# Designing a minibinder for bacterial lactoylglutathione lyase

The target is bacterial lactoylglutathione lyase: MSRQNDDRDFQTVAGLSHAAIRTRNIQDSILYYTDVLGLREAFRMYREDGSIGTVYLFLARGQYLELFPDGTREKNAGPDVIGVCHLCLMTKDIRRSYDAVKAAGGPLDSEIRRGNSKCWMFWTHDPDGTEIEVMEMPPESLQAQADKRLENDERQEGKTCSDP

The starting binder is: SRPSARELLDMALDLLAEAGLQVPEIFIMTDHDPENIPDDSIAKFALSELKAIASKAAGNPKVKAKAQALIKATEERLEELAQ

This is the structural model for those sequences.
């Protein structure tokens, strides 16, 4: 049993750092995420032959979207395909985000609506068809309520103030 | 005289700024010492940026023309470096 290094505050993993997606045309994908969704590029890495090896896009402190070039094969599509279904990207103002996507000429796959989790969201997609949920998380949402509950549980188990 | 590979890269980055485009923070996947990167690699970085600028600048003919001129200059430098 592996409880001999018993730090009950410790999580083996501590959050989502980045998701990575393979793209058919990395320049088109960069333009979508920066010009339509408003992400800032954090950095890119070139191969010595001058081709892009990877691009990191800034989502939030410690959280990135990584783009890889040179995709040539598509995954199967459909509601029954096992695997990652979509990316959900947070906004603080769903109406302003919807209007910004529209003004930039980006696709709008739905209107703004309230999900069963009491979040506000709409759908868009990137140039390769990656489904993107844009979501606002109000305080009464199930996720926001779970944040409060789970953050309280961590503080009580650790018997310390919350980490910054 | 003609611009070096590093000057061409700098001109490409300046053109991005002139066009109002985000100027990338660039790193290199290399086994070389970062201070000793071959000039042909540097010229290839410049060429990649200039082609992206030309593609993005469809509505800005001045920027597109500058990018196309720098593409030509960069390709000429690459030909020299290959000899």
């Amino acid at each position: 049993m592996s409880r001999q290094n018993d730090d009950r505050d410790f999580q083996t993993v501590a959050g989502l750092s980045h998701a990575a997606i393979r793209t058919r045309n990395i320049q088109d994908s960069i333009l979508y995420y920066t010009d339509v969704l408003g992400l800032r590029e954090a950095f890119r890495m070139y191969r010595e032959d001058g081709s892009i090896g990877t691009v990191y896009l800034f989502l939030a402190r410690g959280q990135y979207l990584e783009l890889f070039p040179d995709g040539t094969r598509e995954k199967n599509a459909g509601p029954d395909v096992i695997g990652v279904c979509h990316l959900c990207l947070m906004t603080k103002d769903i109406r302003r985000s919807y209007d910004a996507v529209k003004a930039a000429g980006g696709p709008l796959d739905s209107e703004i609506r309230r999900g069963n989790s009491k979040c506000w969201m709409f759908w868009t997609h990137d140039p390769d068809g990656t489904e993107i949920e844009v979501m606002e998380m109000p305080p009464e949402s199930l996720q926001a309520q779970a944040d409060k509950r789970l953050e309280n549980d961590e503080r009580q188990e650790g018997k310390t103030c919350s980490d910054p | 005289s003609r611009p070096s590979a590093r000057e061409l890269l700098d001109m490409a980055l300046d053109l991005l700024a002139e066009a109002g485009l985000q100027v990338p923070e660039i790193f290199i996947m290399t086994d070389h010492d970062p201070e000793n990167i071959p000039d042909d690699s540097i010229a290839k970085f410049a060429l990649s940026e200039l082609k992206a600028i030309a593609s993005k600048a469809a509505g800005n003919p001045k920027v597109k023309a500058k990018a196309q001129a720098l593409i030509k200059a960069t390709e000429e430098r690459l030909e020299e470096l290959a000899q």

Every structure and binding outcome described here comes from computation, not from experiment.

1. What does K56R do in the binder's second helix, where Lys56 rests against the target's Leu31? Predicted affinity stays about level, and the starting sequence remains the working design. Arg56 keeps the Leu31 contact and forms a salt bridge with the target's Asp35, while binder Ser48 stops packing against target Tyr46. The two changes may offset each other.

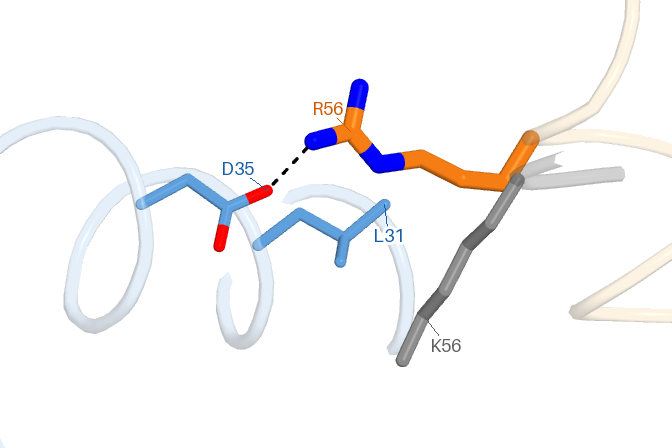
K56R is shown with the old side chain in gray, the new one in orange, and the target's Leu31 and Asp35 in blue. In every panel, a dashed line is a polar contact in that particular model; the text goes by what most predictions agree on, which may be fewer bonds.

2. Ala52, in the same helix, only grazes the target's Gln27, so what follows from A52E? The binder is predicted to bind better, and this becomes the working design. Glu52 lies against Gln27, hydrogen-bonds to it and forms a salt bridge with target Arg44, while binder Gln22 gains packing against target Glu41. The longer, acidic side chain probably helps by reaching polar partners that alanine cannot.

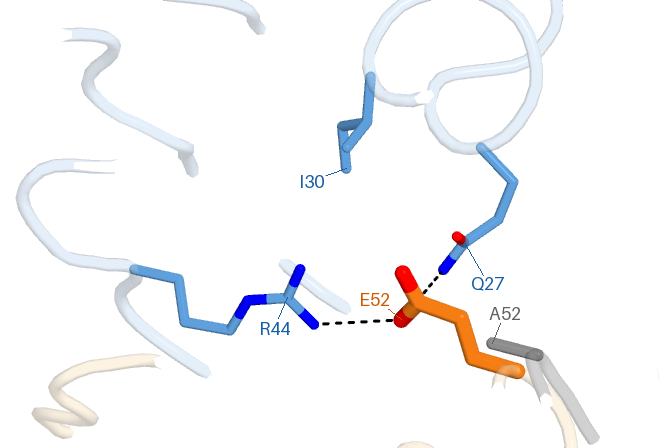
A52E is shown with the target's Gln27, Ile30 and Arg44.

3. How does T30R fare in the binder's loop, where Thr30 touches and hydrogen-bonds to the target's Glu48? It brings a large predicted loss, so Thr30 stays. The model cannot place this binder reliably, leaving no new contacts to read. Although arginine complements glutamate in charge, it may be too long for a spot that suits a small hydroxyl-bearing side chain.

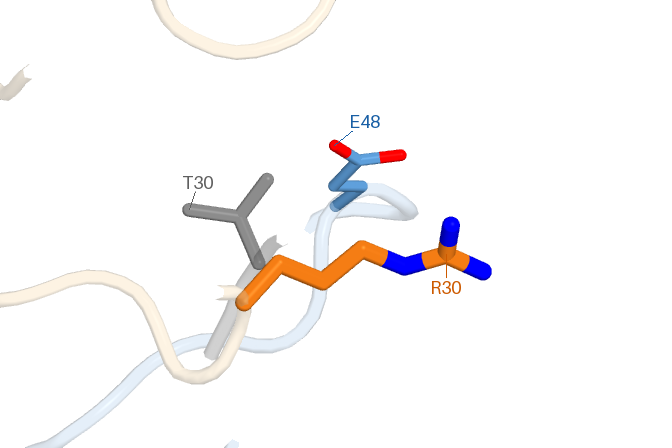
T30R is shown beside the target's Glu48.

4. What happens with E49L, given that Glu49 in the binder's second helix forms a salt bridge with target Arg44 and both touches and hydrogen-bonds to target Tyr46? Predicted affinity falls, and the replacement is dropped. No dependable structure of the complex emerges. Leucine can supply neither the charge pairing nor the hydrogen bond, which plausibly explains the result.

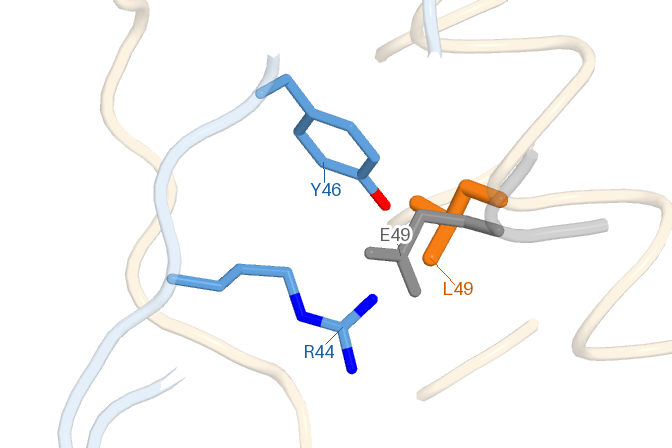
E49L appears with the target's Arg44 and Tyr46.

5. In the binder's loop, Met29 lies against the target's Met45, Tyr46, Arg47 and Gly53 and shares a backbone hydrogen bond with Tyr46, while Asp31 just brushes target Glu48. What do M29L and D31L do together? The design is far less likely to bind, by the model, and neither is kept. Its position on the target is uncertain, and this pair alone cannot show which replacement is responsible.

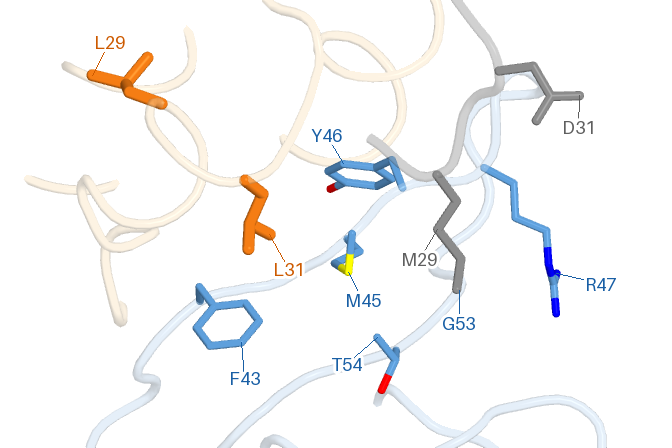
M29L and D31L are laid onto the earlier design's pose, near target residues including Met45, Tyr46 and Arg47.

6. Ile26, on the binder's strand, sits against the target's Arg44 and Tyr46, so what is the effect of I26F? This design is predicted to bind worse and is set aside. Phe26 retains only Tyr46. Binder Pro24 and Phe45 gain contacts, but Gln22 loses its hold on target Glu41, and Glu25 leaves target Phe43. The bulky ring may shift the way the strand is seated.

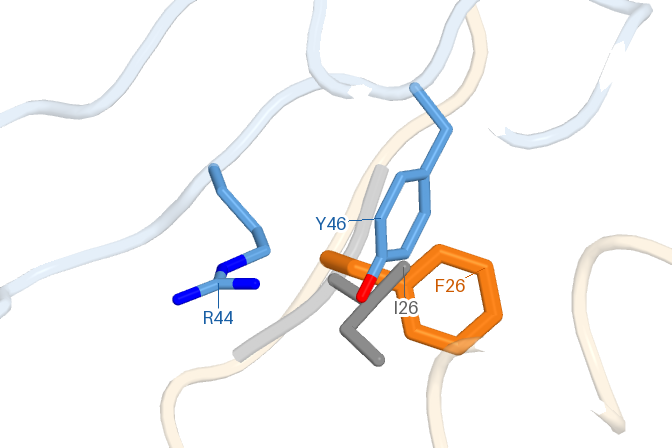
I26F is shown with the target's Arg44 and Tyr46.

7. What comes of H32F, at a binder loop histidine that hydrogen-bonds to the target's Glu48? Predicted affinity falls sharply, and His32 stays. The model finds no trustworthy arrangement of the two proteins. Phenylalanine cannot make that hydrogen bond, but the cost could equally come from putting a larger, nonpolar ring beside a charged group.

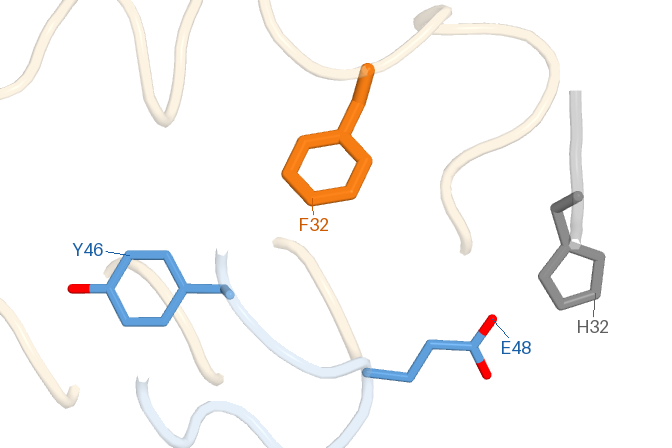
H32F is overlaid on the earlier design's pose, with the target's Tyr46 and Glu48.

8. With Glu52 in place, binder Lys56 makes only glancing contact with the target's Leu31, so what does K56R do now? It gives a predicted gain and joins the working design. Arg56 settles against Leu31 and forms a salt bridge with target Asp35, this time with no contact lost elsewhere. Arginine may have more to add here because the lysine it replaces is doing less than in the first design.

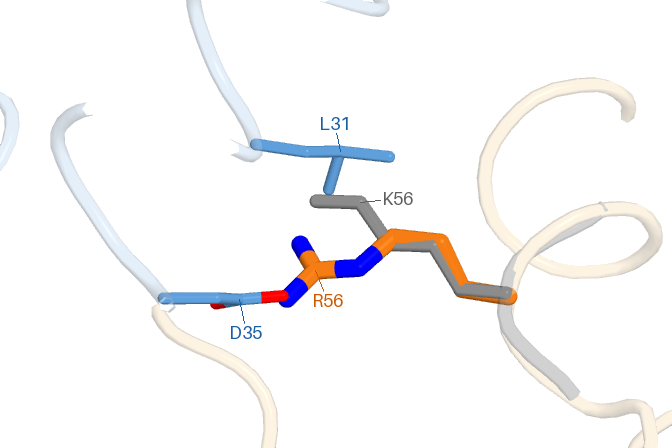
K56R appears beside the target's Leu31 and Asp35.

9. How does the binder respond to K44R with R56M, when its Lys44 touches target Asp49 and its Arg56 engages target Leu31 and Asp35? It is predicted to bind much worse, and both replacements are discarded. The binder's new Arg44 still touches Asp49, Met56 still touches Leu31, and Phe45 gains contact with target Glu48. The missing Asp35 salt bridge may contribute, though the two replacements cannot be judged separately.

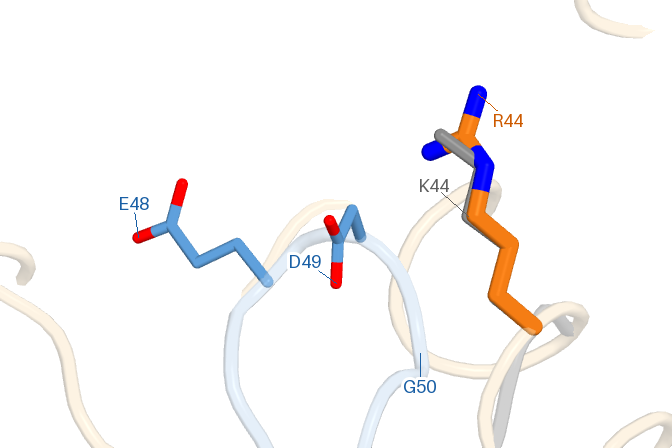
K44R is shown with the target's Glu48, Asp49 and Gly50.

10. Binder Met29 now rests on the target's Met45, Tyr46 and Gly53, and Thr30 hydrogen-bonds to target Glu48. What results from M29F with T30S? The pair is a predicted loss, leaving the working design unchanged. Phe29 keeps Met45, Gly53 and the backbone bond to Tyr46, but trades packing on Tyr46 for target Thr54. Ser30 preserves threonine's contacts, so the ring is the likelier cause, although it is not tested alone.

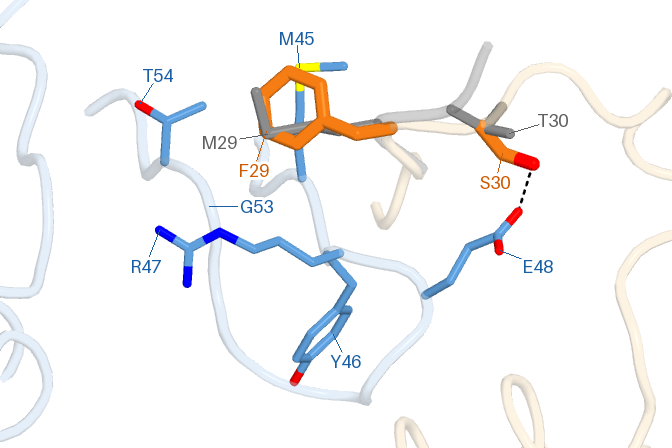
M29F and T30S are shown among the target's Met45, Tyr46, Arg47, Glu48, Gly53 and Thr54.

11. What do F45N and E49T do in the binder's second helix, where Phe45 lies on target Tyr46 and Gly50, and Glu49 holds target Arg44 and Tyr46? Predicted affinity falls steeply, and neither is carried forward. Asn45 hydrogen-bonds to the target's backbone at Arg47 and Glu48, while Thr49 scarcely reaches Tyr46. Among other shifts, binder Arg56 leaves target Leu31 and Asp35 for Glu41. Losing Glu49's polar contacts is a plausible cause, consistent with E49L, but F45N may share the responsibility.

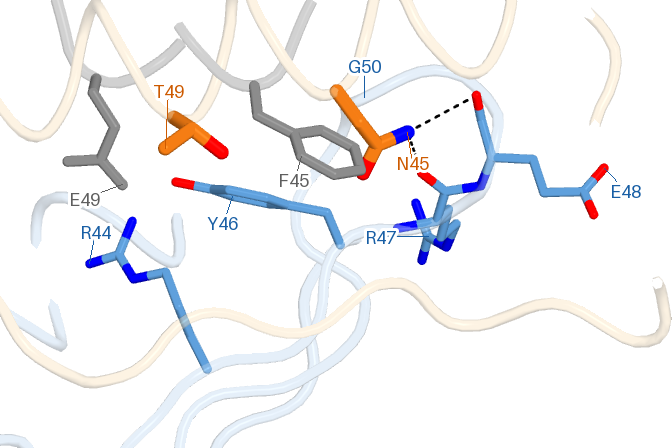
F45N and E49T appear with the target's Arg44, Tyr46, Arg47, Glu48 and Gly50.

12. Ser41, in the binder's second helix, touches the target's Glu48 and hydrogen-bonds to its backbone, so how does S41V fare? By the model, this design is much less likely to bind, and it is not kept. No reliable complex is predicted. Valine lacks the hydroxyl and adds a branched side chain, which may fit poorly among the present neighbors.

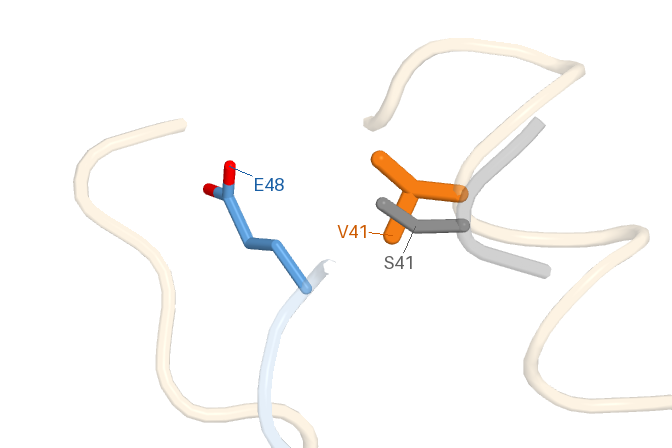
S41V is shown next to the target's Glu48.

13. What about S41V together with F45V, replacing both the serine at target Glu48 and the binder ring that lies on target Tyr46 and Gly50? Predicted affinity rises, and both valines enter the working design. Val41 touches Glu48, Val45 touches Tyr46, and binder Pro24 gains target Glu41. Binder Ile28 and His32 lose their contacts with Glu48, so the His32 hydrogen bond appears dispensable here. Positions 41 and 45 are about one helical turn apart, and shrinking the second may make room for valine at the first. The effect of F45V alone is unknown.

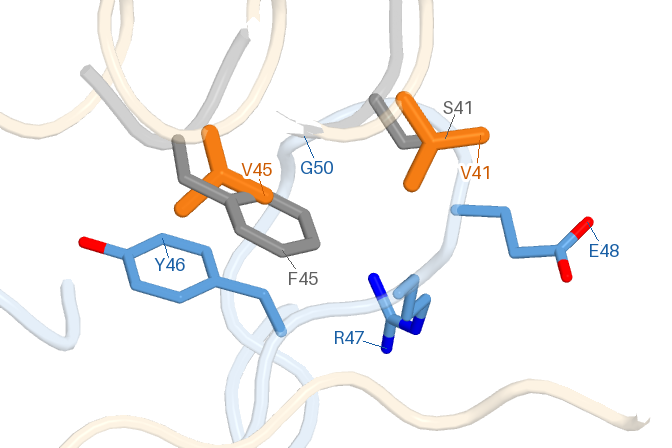
S41V and F45V are shown with the target's Tyr46, Arg47, Glu48 and Gly50.

14. Phe27, on the binder's strand, contacts the target's Phe43 and Met45 and pairs with its backbone at Arg44 and Tyr46, while Thr30 holds target Glu48. What follows from F27Q with T30S? The design is predicted to bind about as well as before and is not adopted. The binder's new Gln27 keeps Met45 and both backbone bonds but loses Phe43, Ser30 keeps Glu48, and Pro24 loses target Glu41. Backbone pairing may matter more than the ring at this strand position.

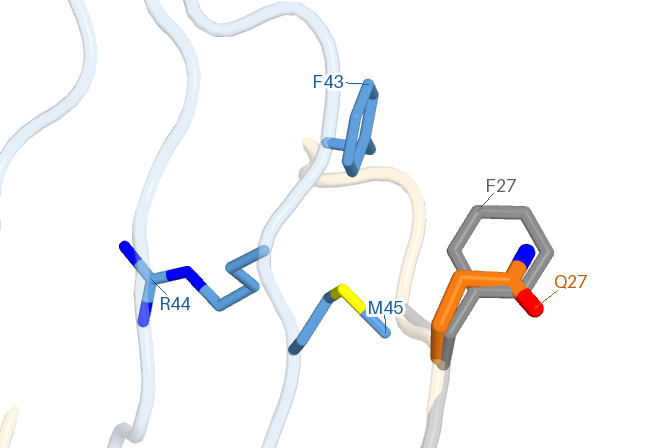
F27Q appears with the target's Phe43, Arg44 and Met45.

15. What does M29L do alone, with binder Met29 lying against the target's Met45, Tyr46 and Gly53? Predicted affinity hardly moves, and methionine stays. Leu29 gives up Gly53 but keeps the other two contacts and the backbone bond to Tyr46, so it seems an adequate hydrophobic substitute. This casts suspicion on D31L in the fifth design, although the rest of the binder has since changed.

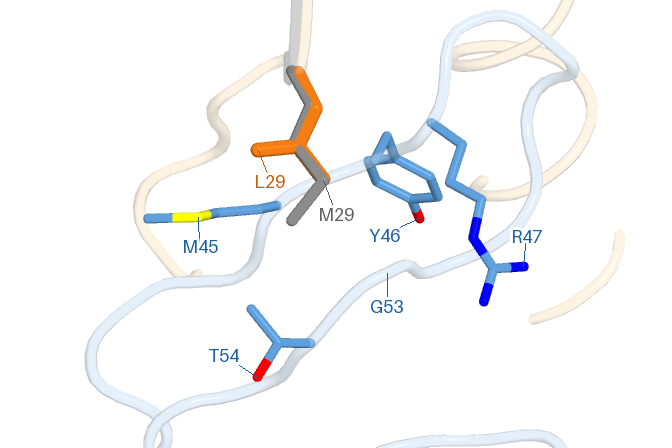
M29L is shown among the target's Met45, Tyr46, Arg47, Gly53 and Thr54.

16. How do T30V and R56M act together, given that binder Thr30 hydrogen-bonds to target Glu48 and binder Arg56 engages target Leu31 and Asp35? The predicted loss is large, and both are dropped. Val30 touches Glu48 without a hydrogen bond, Met56 makes no lasting contact, and binder Gln22 leaves target Thr34. Removing polar interactions at two sites probably matters, but the share of each is unknown.

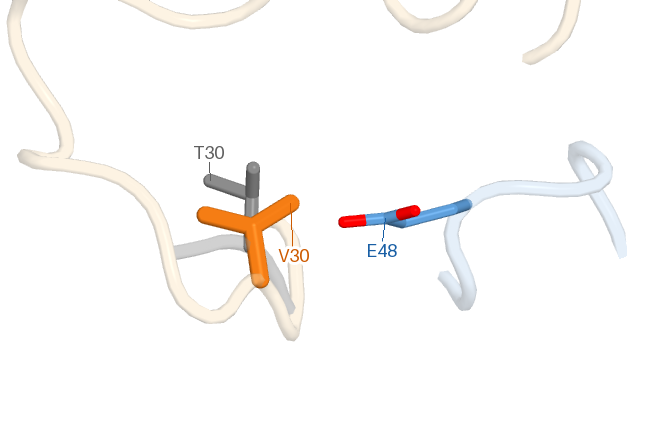
T30V is shown beside the target's Glu48.

17. Leu16, in the binder's first helix, has no consistent contact with the target, so what does L16K do? The design is more likely to bind, by the model, and becomes the working design. Lys16 sits near the target's Arg44, which is also positive. Binder Pro24 gains target Phe43, while Arg56 loses its salt bridge to target Asp35. These contacts do not readily explain the gain.

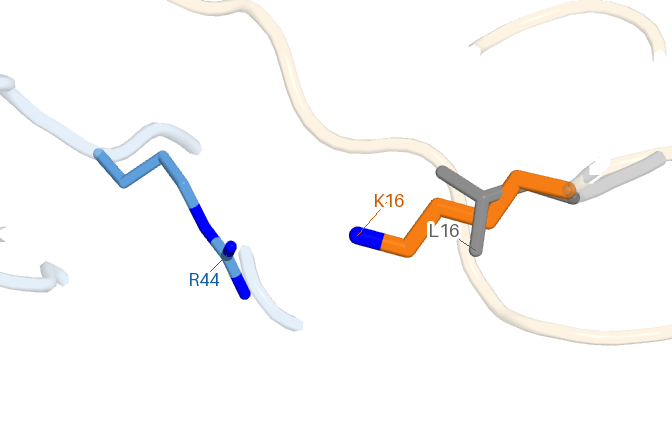
L16K is shown with the target's Arg44.

The best design overall carries L16K, S41V, F45V, A52E and K56R. It is predicted to bind far better than the start, and its interface is modelled with confidence.

Its sequence is: SRPSARELLDMALDLKAEAGLQVPEIFIMTDHDPENIPDDVIAKVALSELKEIASRAAGNPKVKAKAQALIKATEERLEELAQ

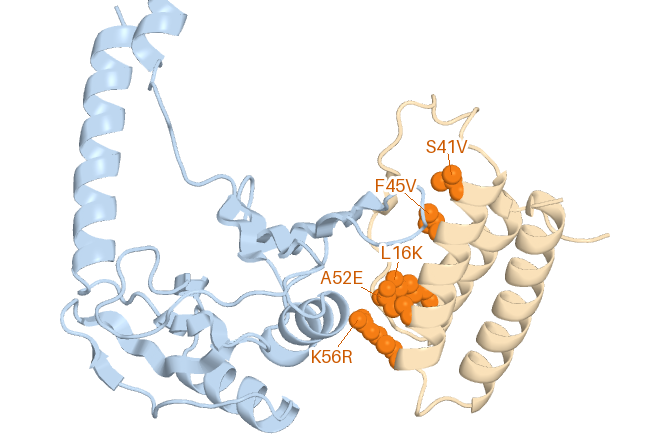
The whole final complex is shown with the target in pale blue, the binder in pale orange, and side chains that differ from the start as orange spheres.

Against this target, the predictions favor a binder whose backbone at positions 25, 27 and 29 pairs with the target strand at Ala42, Arg44 and Tyr46, with binder Gln22 and Pro24 extending the contact around target Glu41. Moderately sized hydrophobic side chains suit this stretch: isoleucine at 26, and methionine or leucine at 29. Position 27 accepts glutamine as well as phenylalanine, at least alongside Ser30. Position 30 appears to need a small hydroxyl-bearing residue for the target's Glu48.

On the binder's second helix, the predictions favor glutamates at 49 and 52, which share the target's Arg44 and hydrogen-bond to its Tyr46 and Gln27, respectively. Arginine is preferred at 56 once Glu52 is present, and in the final complex it contacts target Leu31 and Gln27. Valine at 41 is favored only alongside valine at 45, and lysine at 16 is favored for unclear reasons.

The predictions argue against phenylalanine at binder positions 26 and 32, arginine at 30, and removing the acid at 49. Phe29, Val30, Leu31, Arg44, Asn45 and Met56 in the binder also call for caution, though each appears only in paired replacements, so its own cost is uncertain.